The surface covered by this nanobody, on a site-specific integrase from Halorubraceae (possibly a single domain of it), was helical and rich in charge, with acidic and basic side chains surrounding a few nonpolar ones. Every structure and every change in binding described here was predicted, not measured.

Target sequence: MELEPIDPETALELYIAEKEMELSKSTLRSHRSRLGHFIRWCDERDITNLNELTGRKLQEFRLWRRNDGDLCKVSVKTQIDTLRVFIRWLGPSTL

Starting nanobody: QVQLVETGGGLVQAGGSLRLSCAASGRTFSLLGYAWFRQAPGTEREFVALITRRGRTYYADSVKGRFVISRDNDKNMAYLQMNSLKSEDTAIYYCGASDVPFPVLNLTPDEVDYWGQGTQVTVSS

Residues are numbered sequentially along each chain, not by an antibody scheme. Of the nanobody's binding loops, CDR1 initially rested on target Gly36, CDR2 met the target's acidic Asp7, Glu9, Glu13 and Asp43, and CDR3 reached its basic Lys25, Arg29 and Arg32. A script made each candidate by replacing nanobody residues in the incumbent, the best design so far.

Pro103→Gly/Asp110→Glu altered a proline lying against target Arg32 and an aspartate salt-bridged to target Lys25. Predicted affinity stood far below that of the starting design. No reliable pose emerged, so the cause was uncertain, though flexible glycine may have loosened a loop that proline had stiffened.

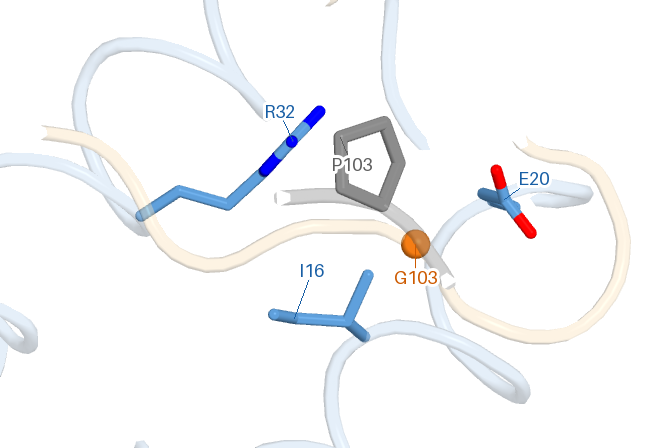
Pro103→Gly is shown with the old side chain in gray, the new residue in orange, and target Ile16, Glu20 and Arg32 in blue. Only one of the repeated predictions is pictured each time, with dashes for its possible hydrogen bonds; some don't hold up in repeat predictions, and the text doesn't count them.

Arg53→Ser/Tyr58→Leu/Pro101→Gln changed an arginine bonded to target Glu9 and Asp43, a tyrosine hydrogen-bonded to target Glu13, and a proline nestled against target Leu12, Arg32 and Gly36. Computed affinity fell sharply. The complex could not be modelled with confidence, perhaps because several anchors went at once.

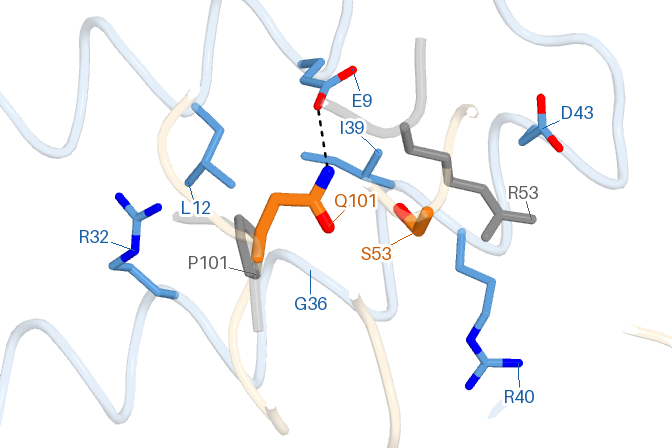
Pro101→Gln and Arg53→Ser appear with target Glu9, Leu12, Arg32, Gly36 and Asp43.

In Ser30→Tyr/Gly55→Asp/Val100→Glu, the serine and glycine had only grazed target Arg40 and Glu9, respectively, while the valine had packed against target Arg29, Arg32 and Ser33. The modelled candidate bound much less favorably than the incumbent. Its pose was unresolved; burying a charge at position 100 or placing an acid near target Glu9 could have been costly.

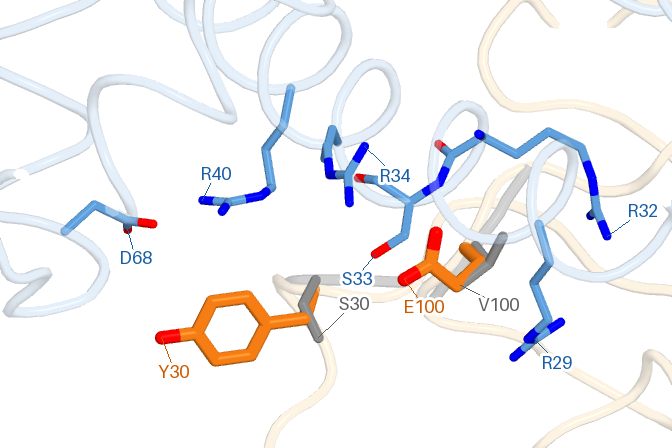
Val100→Glu and Ser30→Tyr are overlaid on the earlier pose near target Arg29, Arg32, Ser33 and Arg40.

Leu32→Phe enlarged the CDR1 side chain resting on target Gly36. The replacement was beneficial for predicted binding, and this candidate became the incumbent. The ring kept that contact and reached target Ile39 and Arg40, while elsewhere nanobody Leu105 settled against target Ala17. Glycine leaves an open patch on a helix, which a broad ring probably covered better.

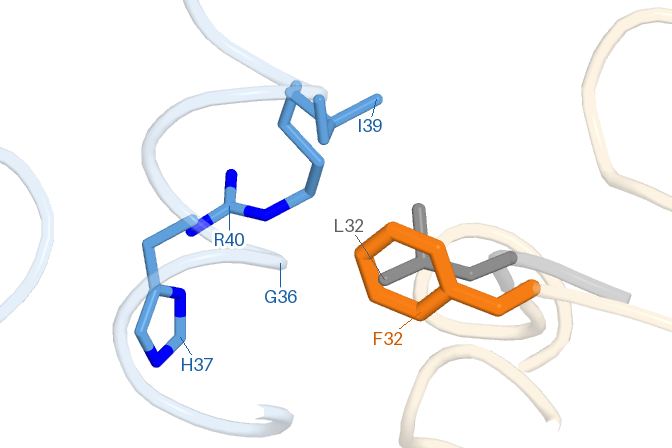
Leu32→Phe faces target Gly36, Ile39 and Arg40.

Asp113→Glu lengthened a CDR3 acid salt-bridged to target Arg29. With it in place, the target was predicted to be engaged far worse than by the incumbent. The glutamate found no lasting partner, and nanobody Val100 also lost its packing against that arginine. The bridge apparently depended on reach as well as charge.

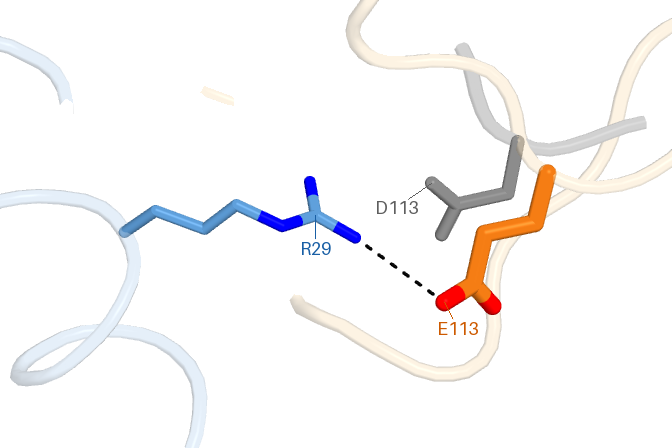
Asp113→Glu is drawn with target Arg29.

Phe32→Asn put a small amide where the ring had covered target Gly36, Ile39 and Arg40. Expected affinity stood far below the incumbent's. There was no trustworthy pose, but a polar side chain was plausibly a poor cover for this patch.

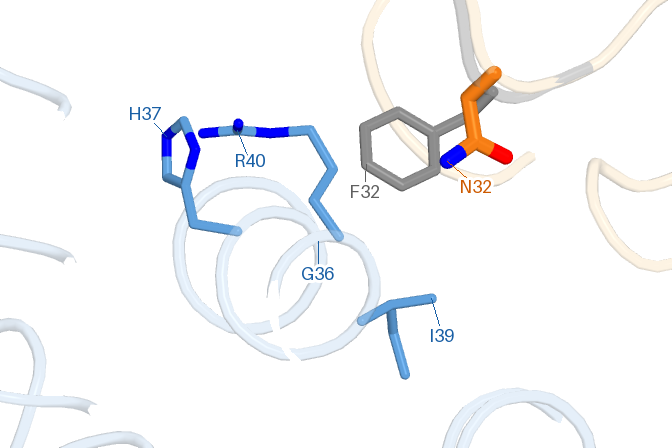
Phe32→Asn is overlaid on the earlier pose beside target Gly36, Ile39 and Arg40.

Pro101→Tyr/Phe102→Arg/Leu105→Ser changed the proline contacting target Leu12, Arg32 and Gly36, a phenylalanine brushing target Ile16 and Arg32, and the leucine on target Ala17. Predicted affinity dropped steeply. Without a dependable pose, crowding by tyrosine in the proline's place was only one possible explanation.

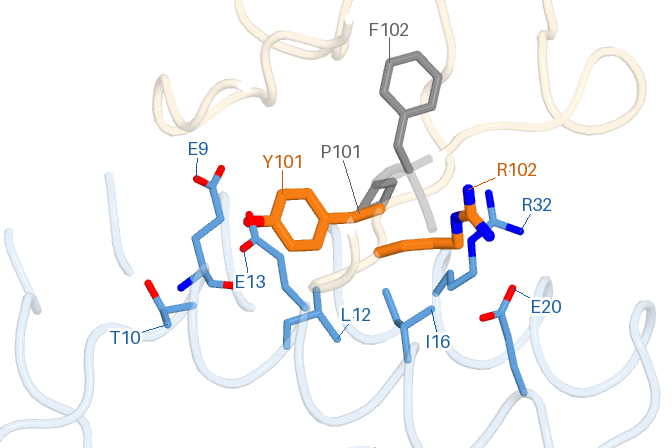
Pro101→Tyr and Phe102→Arg are overlaid on the earlier pose near target Leu12, Ile16 and Arg32.

Ser30→Tyr/Arg54→Ser replaced a serine with no steady contact and an arginine that, in the incumbent, lay against target Glu9 and made a backbone hydrogen bond to it. In the model this candidate bound more favorably, and both replacements were carried forward. Tyr30 packed against target Arg40 and Asp43, while Ser54 kept the backbone bond and added a side-chain hydrogen bond to target Glu9. Either or both could have supplied the gain.

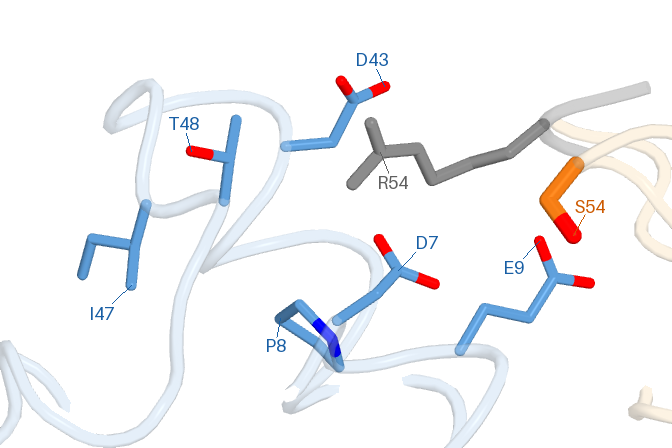
Arg54→Ser appears with target Asp7, Glu9, Asp43 and Ile47.

Ser54→Phe/Thr108→Ile removed hydroxyls that were hydrogen-bonded to target Glu9 and Lys25, respectively. The pair was very harmful to computed binding. Phe54 lay against target Glu9, Ile39 and Asp43, Ile108 had no stable partner, and nanobody Phe32 lost target Ile39. The new packing seemingly failed to repay the lost bonds, and the two rings may have competed.

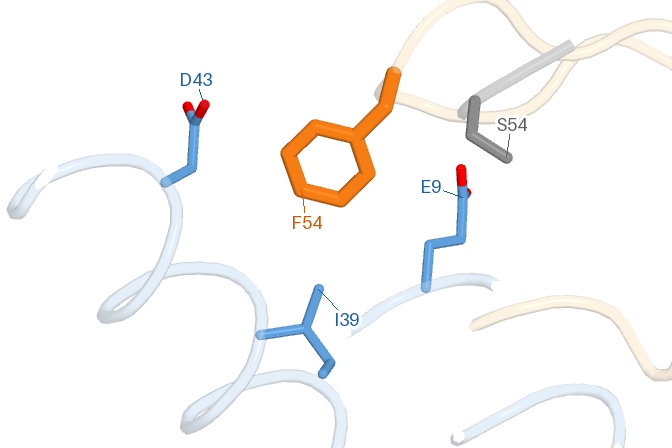
Ser54→Phe sits beside target Glu9, Ile39 and Asp43.

Phe32→Leu restored the original residue where the ring now touched target Gly36 and Ile39. The modelled target was engaged far worse than by the incumbent. Leucine reached only the glycine, supporting the inference that the ring's wider coverage mattered.

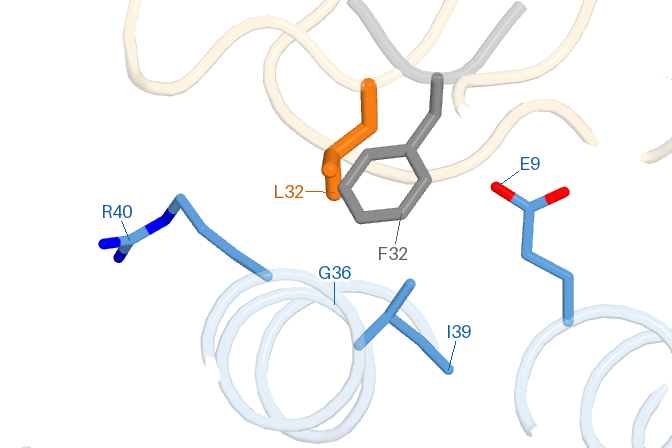
Phe32→Leu is shown against target Gly36, Ile39 and Arg40.

Thr52→Gln/Phe102→Tyr/Pro103→Tyr enlarged a threonine skimming target Glu9, a phenylalanine skimming target Ile16 and Arg32, and a proline packed against target Glu20 and Arg32. Predicted affinity stood far beneath the incumbent's. No convincing pose was found; added bulk or the loss of proline may have distorted CDR3.

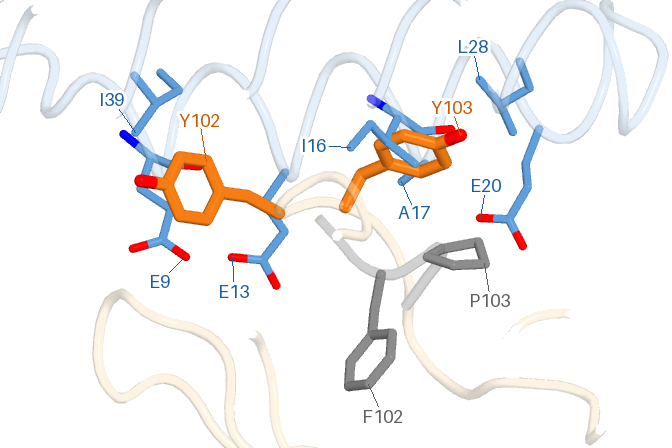
Pro103→Tyr and Phe102→Tyr are overlaid on the earlier pose near target Glu13, Ile16 and Glu20.

Arg56→Ser/Leu105→Tyr/Thr108→Val changed an arginine salt-bridged to target Glu13, a leucine contacting target Ala17 and Glu20, and the threonine bonded to target Lys25. Computed affinity fell. Tyr105 still rested on target Ala17, but Ser56 merely brushed target Thr10, and neither Val108 nor nanobody Asp110 held the lysine. The lost polar contacts were the likely cost.

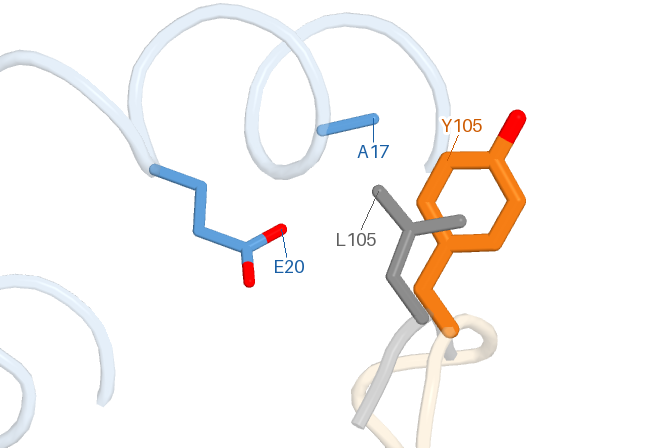
Leu105→Tyr is drawn with target Ala17 and Glu20.

Phe29→Ser/Asn106→Ser/Glu111→Asp shortened a phenylalanine grazing target Arg40, an asparagine whose backbone bonded to target Glu20, and a glutamate bridging target Arg29 and Arg32. The candidate was predicted to bind more favorably and became the incumbent. Ser29 made no steady contact, Ser106 hydrogen-bonded to target Glu20, and Asp111 kept only the bridge to target Arg32. These contacts did not clearly explain the gain.

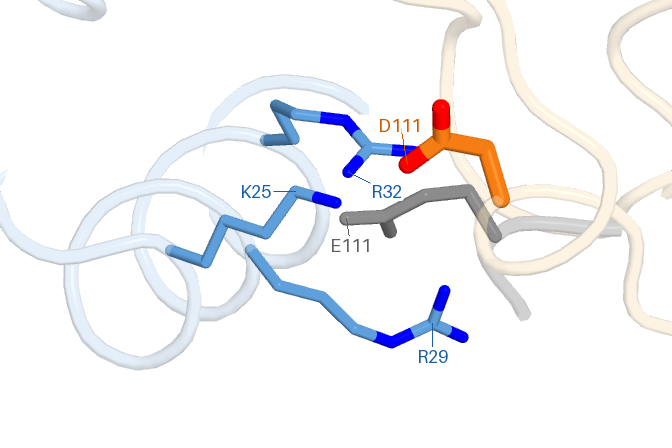
Glu111→Asp appears with target Lys25, Arg29 and Arg32.

Thr108→Ala trimmed a side chain that by then scarcely reached target Lys25. It was essentially inconsequential for predicted binding, and the incumbent stayed. Alanine made no persistent contact, but there had apparently been little to lose.

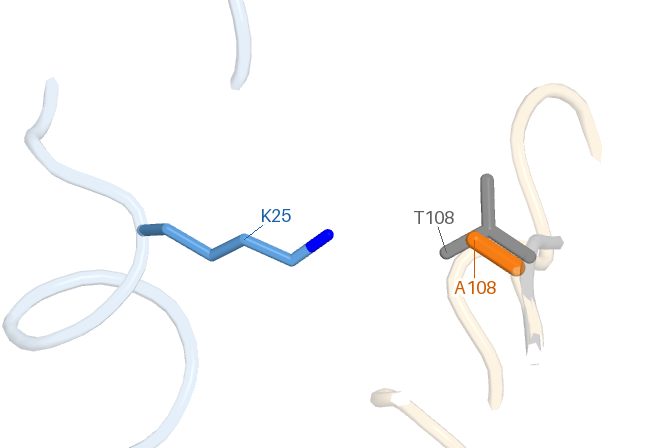
Thr108→Ala is shown with target Lys25.

Thr52→Ser/Arg56→Ile changed a threonine hydrogen-bonded to target Glu9 and the arginine paired with target Glu13. In the prediction, the target was engaged far worse than by the incumbent. Ser52 bonded to target Glu13 instead, Ile56 hardly touched it, and nanobody Arg53 and Ser54 lost their backbone bonds to target Glu9. CDR2 appeared to have shifted, at a cost that a new salt bridge from Arg53 to target Glu9 did not offset.

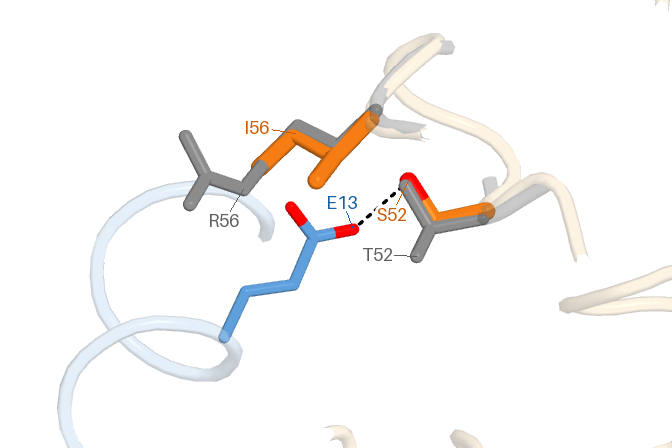
Arg56→Ile and Thr52→Ser appear near target Glu13, with the old nanobody laid onto the new pose.

Ser54→Asp put an acid in place of the serine hydrogen-bonded to target Glu9. Expected affinity stood below the incumbent's. The backbone bond survived, but the carboxylate sat close to target Asp7 and Glu9, and nanobody Thr52 lost its bond to the latter. Repulsion between like charges was the probable cause.

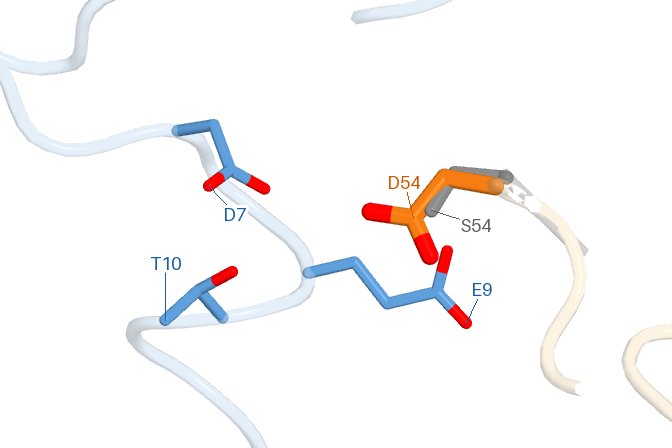
Ser54→Asp is drawn with target Asp7, Glu9 and Thr10.

The best design overall carried Phe29→Ser/Ser30→Tyr/Leu32→Phe/Arg54→Ser/Asn106→Ser/Glu111→Asp. It was predicted to bind far better than the starting nanobody, through a confidently modelled interface.

Final nanobody: QVQLVETGGGLVQAGGSLRLSCAASGRTSYLFGYAWFRQAPGTEREFVALITRSGRTYYADSVKGRFVISRDNDKNMAYLQMNSLKSEDTAIYYCGASDVPFPVLSLTPDDVDYWGQGTQVTVSS

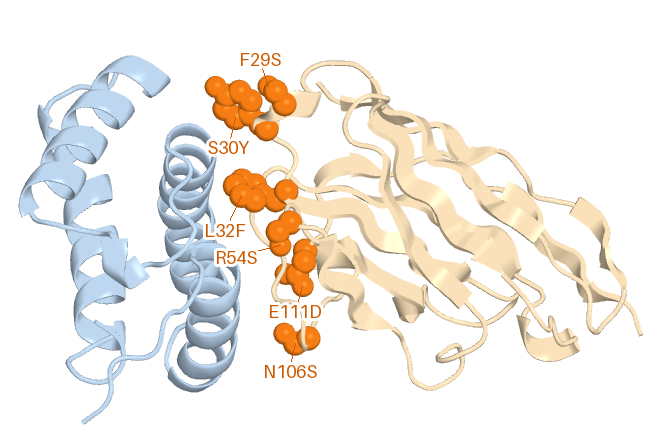
The whole final complex has the target in pale blue, the nanobody in pale orange and the replaced side chains as orange spheres.

Taken together, the predictions favored an aromatic ring at nanobody position 32 over target Gly36, Ile39 and Arg40, where leucine and asparagine both did much worse. Against the target's acidic Glu9, Glu13 and Asp43, they favored hydroxyls and positive charges in CDR2: Thr52, Arg53, Ser54, Arg56 and Tyr58. In CDR3 they favored keeping compact, nonpolar Val100, Pro101 and Pro103 around target Arg32, with acids at positions 111 and 113 facing target Arg32 and Arg29, and specifically the shorter aspartate at 113. Nanobody Tyr30 and Ser106 also made contacts, though like most of these residues they were never tested alone, while position 108 tolerated alanine. The predictions argued against an acid at position 54 and, less directly, against combinations that removed the CDR3 prolines or traded polar CDR2 contacts for hydrophobic side chains.